Tuning a minibinder against a Pseudomonas DUF3077 protein

The binder covers a mostly helical surface of a DUF3077 domain-containing protein from Pseudomonas. Alanines and larger hydrophobic side chains make up much of this face, with serines and charged residues among them. A 90-residue minibinder lays its second and fourth helices against it.

Target: MSRARPTLTTAQPFSVIGGKPLFSVNADVPAVDALEHASCLMECAARLSLTVATETAEGGEAFAVHYLAEMVKALIDSCASGAFYSEVKQ

Starting binder: MLTKQDITDAIEAIKNDKKASESDKIVAVKYLELGKALFPYYDEDAKKELKEIIEALKKDFNKELLIELIKFVGKVNVPGLKRLIEEIEQ

Backbone model:
Amino acid sequence: MSRARPTLTTAQPFSVIGGKPLFSVNADVPAVDALEHASCLMECAARLSLTVATETAEGGEAFAVHYLAEMVKALIDSCASGAFYSEVKQ
Amino acid sequence: MLTKQDITDAIEAIKNDKKASESDKIVAVKYLELGKALFPYYDEDAKKELKEIIEALKKDFNKELLIELIKFVGKVNVPGLKRLIEEIEQ
């Protein structure tokens, strides 16, 4: 087993409104930590999604699923970008 | 066998659906986009299950199939994220 340098996130803007991102994943976070949070957020999104699909409610649940999914995707993209960057020049 | 193009085709079919609510389409599209990001980490059983859901969604997008997609995401995407974490830490 060899040690590897930790993969770090890259800055990953998301939730673009009017041409400007409302949020961004911060760079230089250990990718393991970012993905653990993404896993938790995805679990929450799945539970809320069942409420949206089984109810006719208009409400925060649909908006919450939307933002949670965007957060999860941005975290994954940030970690994938970080992994590519650390491999250098491919 | 499931491919990233199969997922892309399903996304386009859902976007072109004129009968479903915007909330339902947003949820389905976001989860399929997440599936493309996680695609390299799906095992064969997960790929088979998603392909069956996608084929049905392309024919007739409805609430029952949306619920099936949501259940798939809660069951499979969490393990997929954990598998991604393991690969980064190798």
């Amino acid at each position: 087993m060899s040690r590897a340098r930790p993969t770090l996130t890259t800055a990953q803007p998301f939730s673009v409104i009017g041409g400007k991102p409302l949020f961004s994943v911060n760079a230089d976070v250990p990718a393991v930590d970012a993905l653990e949070h993404a896993s938790c957020l995805m679990e929450c999104a799945a539970r809320l999604s069942l409420t949206v699909a089984t109810e006719t409610a208009e409400g925060g649940e649909a908006f919450a699923v939307h933002y949670l999914a965007e957060m999860v995707k941005a975290l994954i993209d940030s970690c994938a970008s970080g992994a590519f960057y650390s491999e250098v020049k491919q | 066998m499931l491919t990233k193009q199969d997922i892309t085709d399903a996304i386009e079919a859902i976007k072109n659906d004129k009968k479903a609510s915007e909330s339902d389409k947003i949820v389905a599209v976001k989860y399929l986009e997440l599936g493309k990001a996680l695609f390299p980490y799906y095992d064969e059983d997960a790929k088979k299950e998603l392909k069956e859901i996608i084929e049905a969604l392309k024919k007739d997008f409805n609430k029952e199939l949306l619920i099936e997609l949501i259940k798939f995401v809660g069951k499979v995407n969490v393990p997929g994220l954990k598998r991604l974490i393991e690969e980064i830490e190798q």

All structures and outcomes here are computed predictions, and none has been measured. Each trial mutates the working design, the best binder so far, and is compared with it.

Trial 1, V78->T/I85->L, is predicted to be neutral. On helix 4, V78 only grazes the target and T78 makes no lasting contact. L85 keeps target L35 and trades E36 for V32, a like-for-like hydrophobic swap that seems to cost little. The working design is unchanged.

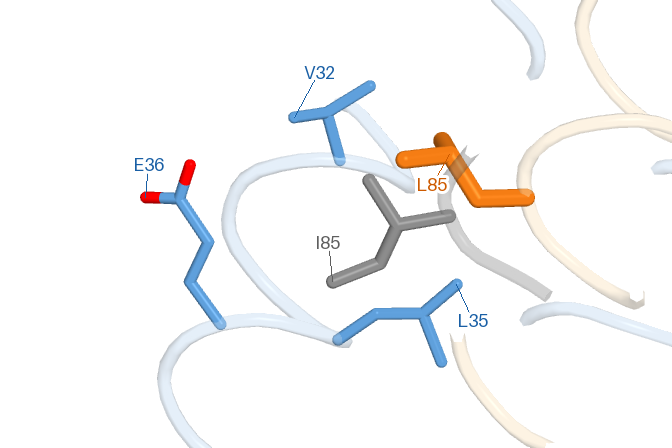
I85->L beside target V32, L35 and E36, with the old side chain gray, the new one orange and target residues blue. Throughout, dashed lines are the polar contacts of just the one model drawn; a bond that most other predictions lack is treated as absent in the text.

In trial 2, Y42->L/L81->S is predicted to be deleterious, and the variant has no reliable placement. The binder's loop residue Y42 has no stable contact to lose, whereas L81 sits against target A38, S39 and I76. A small polar serine probably leaves that site unfilled.

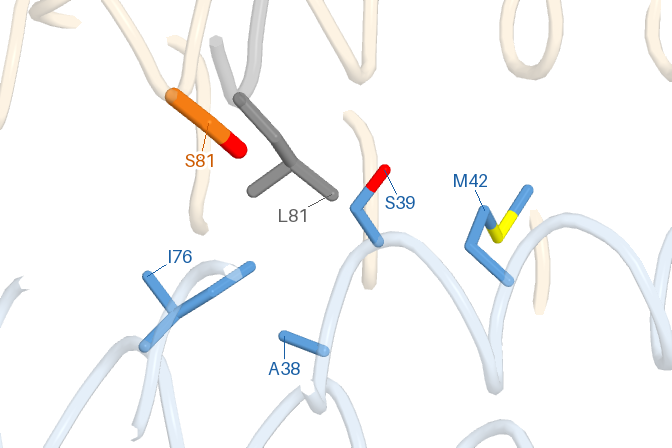
L81->S with target A38, S39, M42 and I76.

Trial 3 makes L34->K/I85->V, also predicted to be deleterious. L34, on helix 2, lies against target M42, V72 and K73, so lysine would bring charge into a greasy patch beside another lysine. Valine also shortens the side chain facing target L35. With no trustworthy pose, either could be responsible.

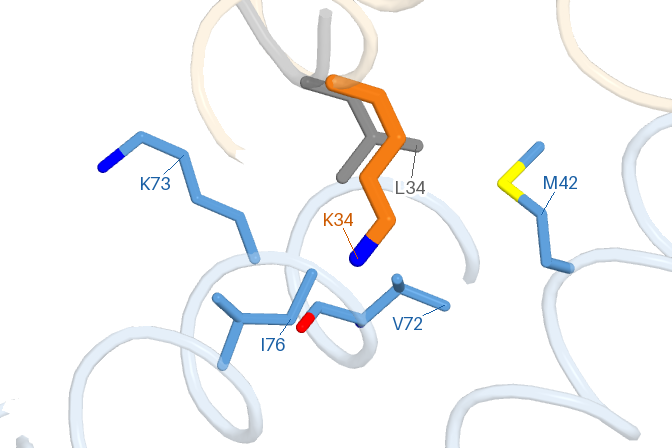
L34->K overlaid on the earlier pose, near target M42, V72, K73 and I76.

The pair in trial 4, L66->F/L81->W, is predicted to be deleterious. Both helix 4 leucines touch the target, L66 at A53 and L81 around A38 and I76. The aromatic replacements may be too bulky, though the binding mode is too uncertain to show this.

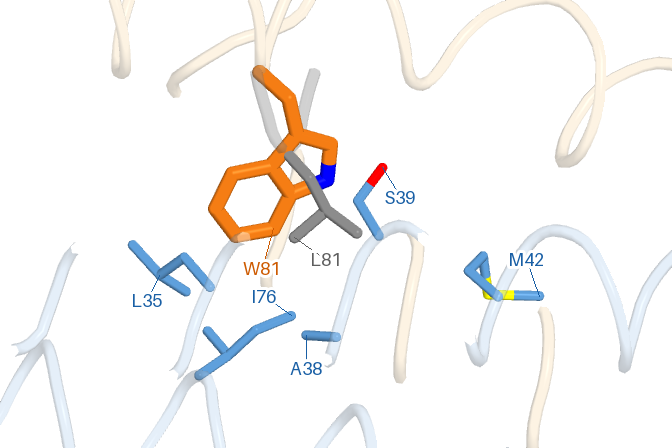
L81->W overlaid on the earlier pose, near target L35, A38, S39, M42 and I76.

For trial 5, V27->F/K63->I, the prediction is again deleterious, without a dependable pose. V27 skims target S49, V52 and V65, where a ring may not fit. K63 lies near target E55, and isoleucine would forfeit any attraction to that acid.

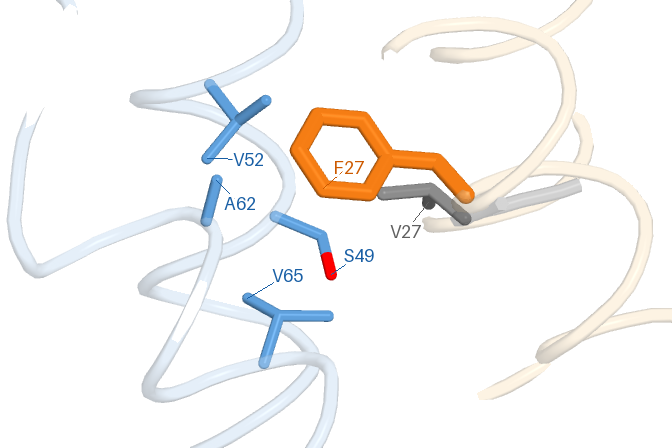
V27->F overlaid on the earlier pose, near target S49, V52, A62 and V65.

Trial 6, D24->L/G74->N, is predicted to be beneficial. Neither original residue holds a contact, but L24 on helix 2 now meets target V52 and N74 on helix 4 rests on target A46. Binder I67 and K71 also pick up target A53 and L50, while V73 loses target M42. Broader coverage of this nonpolar stretch plausibly explains the gain, and both mutations enter the working design.

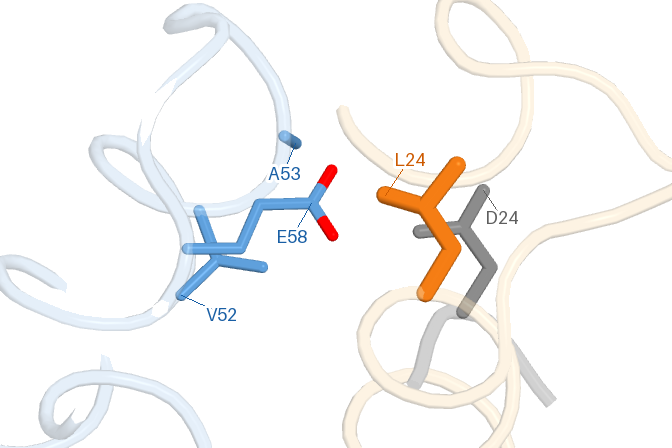
D24->L with target V52, A53 and E58.

In trial 7, L24->P/I26->V is predicted to be deleterious, and the binder cannot be placed with confidence. Proline removes the leucine that meets target V52 and may disturb helix 2. Valine trims a side chain that only brushes target A62 and H66.

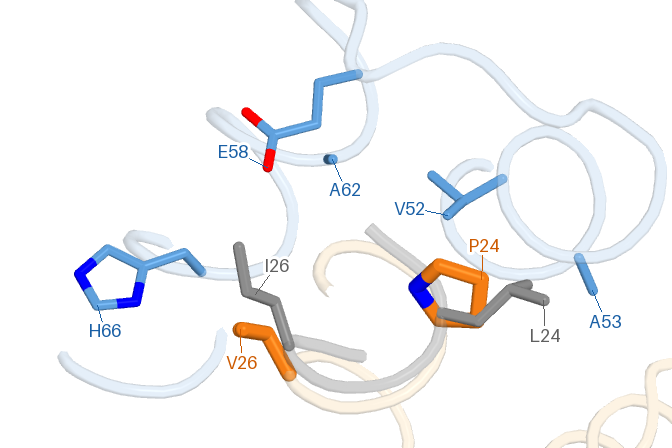
L24->P/I26->V with target V52, A53, E58, A62 and H66.

Trial 8, S21->F/L84->F, is predicted to be strongly deleterious. S21 is a loop residue just within reach of target E58, and L84 on helix 4 leans on target L35. No credible complex emerges, so the contacts cannot say which ring causes the trouble.

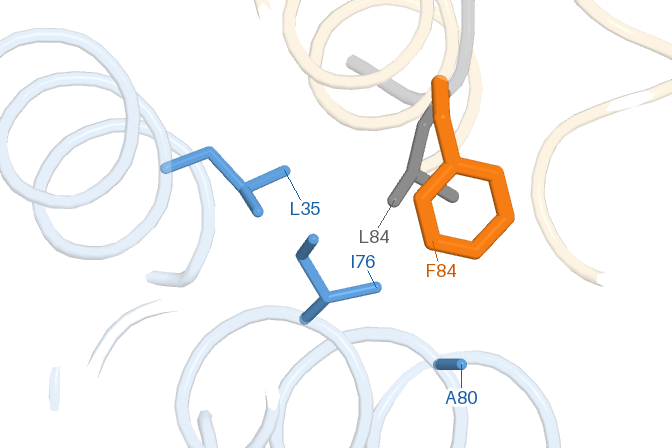
L84->F overlaid on the earlier pose, near target L35, I76 and A80.

Trial 9 tries S21->D/L24->M and is predicted to be neutral. D21 has no lasting contact, M24 only grazes target V52, and binder K71 leaves target L50. This edge apparently tolerates some loosening, and the working design stays as it is.

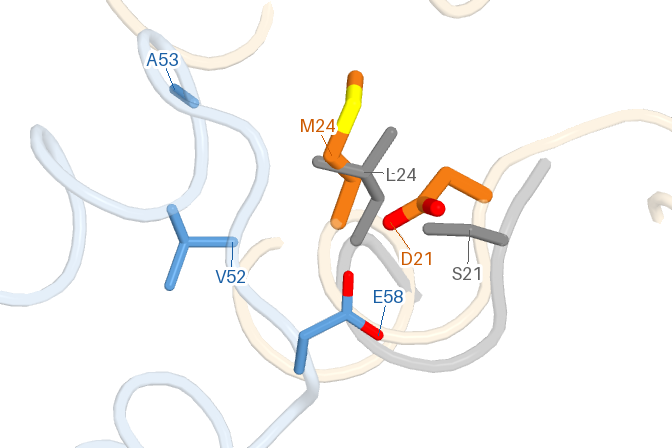
S21->D/L24->M with target V52, A53 and E58.

In trial 10, N77->I/L84->F is predicted to be strongly beneficial. I77 keeps the contact with target M42 but offers hydrocarbon in place of an amide, a better match for methionine. F84 reaches beyond target L35 to I76, C79 and A80. Binder Y31 and L34 also gain contact with target M42, and N74 hydrogen-bonds to target S49, although Y31 loses a hydrogen bond to the target A46 backbone. Both mutations are kept. Since L84->F was also in trial 8, that setback probably came from S21->F, unless F84 needs I77 to work.

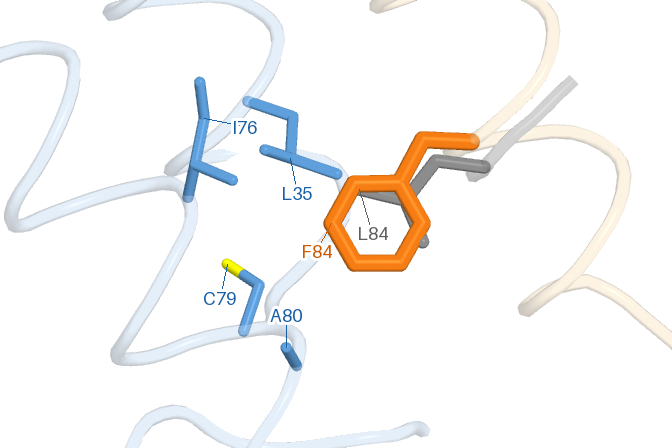
L84->F with target L35, I76, C79 and A80.

Trial 11, L81->W/I88->M, is predicted to be strongly deleterious. W81 leaves target A38 and S39 for L35 and A80, retaining I76, and M88 moves from target T7 and A31 to A83. Binder Y31 loses its hydrogen bond to target S49. Tryptophan seems unable to sit where leucine does, though the methionine may share the blame.

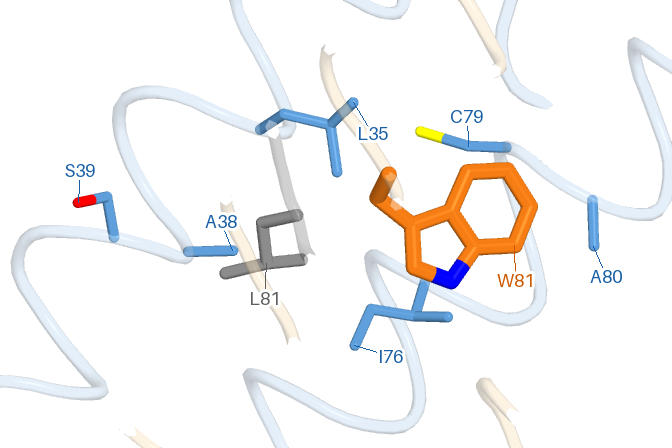
L81->W with target L35, A38, S39, I76, C79 and A80.

Trial 12 brings L81->F/E89->Q, predicted to be deleterious. F81 keeps the leucine's partners and adds target L35, while Q89 still touches target V32. Further along, binder N74 loses its hydrogen bond to target S49 and K71 leaves target L50. The ring may be nudging helix 4 out of its best seating.

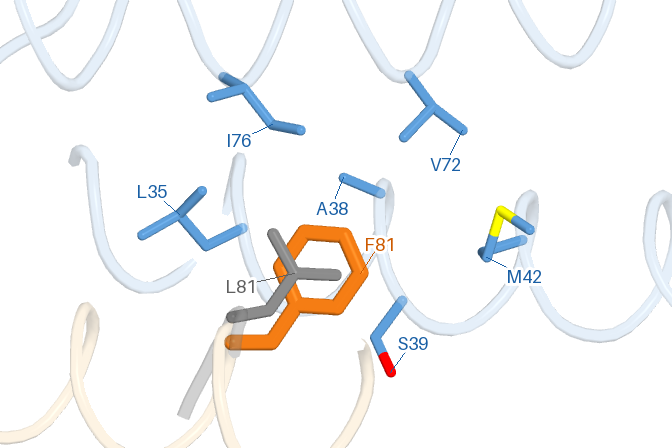
L81->F with target L35, A38, S39, M42, V72 and I76.

In trial 13, N74->A/I77->S is predicted to be strongly deleterious. Alanine cannot hydrogen-bond to target S49 and hardly reaches A46. S77 still touches target M42 but offers little nonpolar surface, and binder Y31 loses that methionine too. Polar and hydrophobic contacts weaken together, so their shares cannot be separated.

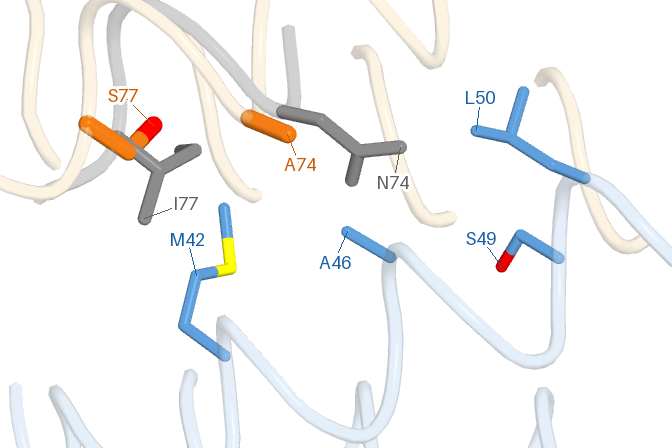
N74->A/I77->S with target M42, A46, S49 and L50.

The prediction for trial 14, S23->K/L81->A, is strongly deleterious as well. K23 on helix 2 gains a firmer contact with target A62, but A81 keeps only target I76, and the binder shifts on the surface. Smaller and larger replacements for L81 have now all fared poorly, suggesting a close fit for leucine, although each came with a second mutation.

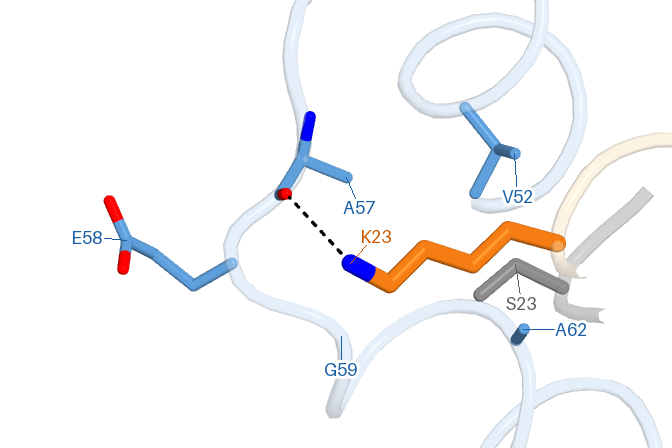
S23->K with target V52, A57, E58, G59 and A62.

Trial 15, L34->V/K36->E, is predicted to be beneficial. V34 keeps target A69 but gives up M42, V72 and K73, and binder Y31 gains target V65. Binder position 36 makes no stable contact with either charge. The contacts do not readily explain the gain; a smaller hydrophobe may let helix 2 settle, or the charge reversal may act indirectly. Both mutations are carried forward.

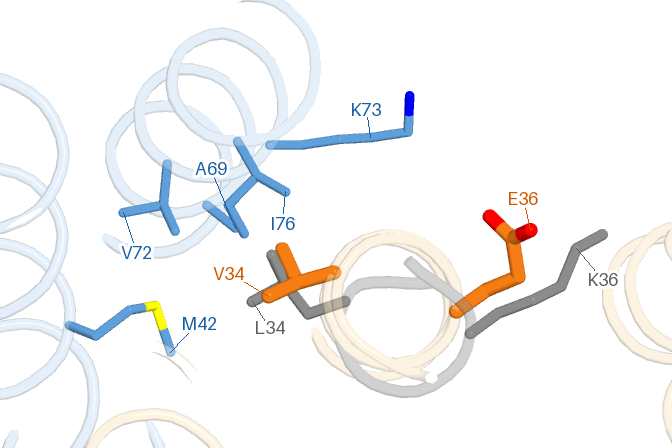
L34->V/K36->E with target M42, A69, V72, K73 and I76.

In trial 16, F84->I/E89->S is predicted to be strongly deleterious. Binder I84 abandons target L35, C79 and A80 and touches the target's own F84 instead. S89 scarcely reaches target V32, and binder N74 loses both target A46 and S49. The result fits an anchoring role for the ring, though the shorter residue at 89 may contribute.

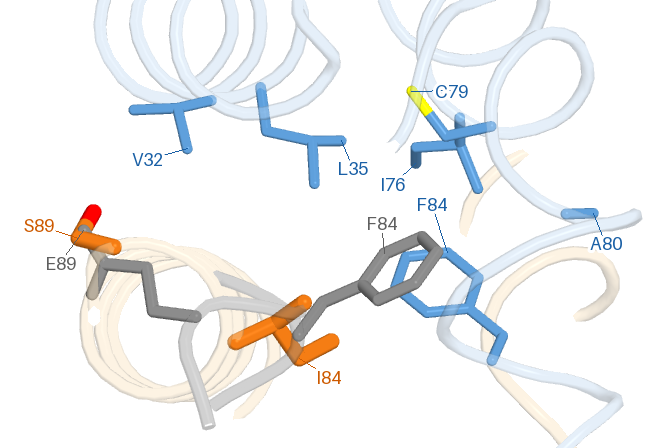
F84->I/E89->S with target V32, L35, I76, C79, A80 and F84.

The best design is the one from trial 15, carrying D24->L/L34->V/K36->E/G74->N/N77->I/L84->F. It is predicted to bind far better than the starting binder, with a confidently modelled interface.

Final binder: MLTKQDITDAIEAIKNDKKASESLKIVAVKYLEVGEALFPYYDEDAKKELKEIIEALKKDFNKELLIELIKFVNKVIVPGLKRFIEEIEQ

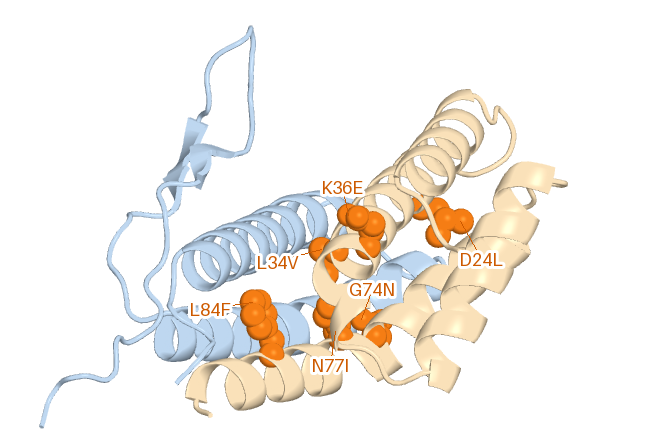
The final complex, with the target pale blue, the binder pale orange and side chains that differ from the start as orange spheres.

For this target, the predictions favor a well-fitted hydrophobic stripe on binder helix 4: isoleucine at 77 against target M42, leucine at 81 against A38, S39 and I76, and phenylalanine at 84 against L35, C79 and A80. On helix 2 they favor modest hydrophobes at 24, 27 and 34, facing target A53, V52 and A69 respectively. Polar contacts complete the modelled interface. Binder Y31 and N74 both hydrogen-bond to target S49, Y31 also bonds to the target A45 backbone, and binder K30 and K63 form salt bridges with target E70 and E55.

Because the mutations came in pairs, these preferences are inferences. The predictions argue against shrinking or enlarging binder L81, stripping back 74 and 77, or giving up the ring at 84. They also disfavor variants with lysine at 34, proline at 24, or phenylalanine at 21 or 27.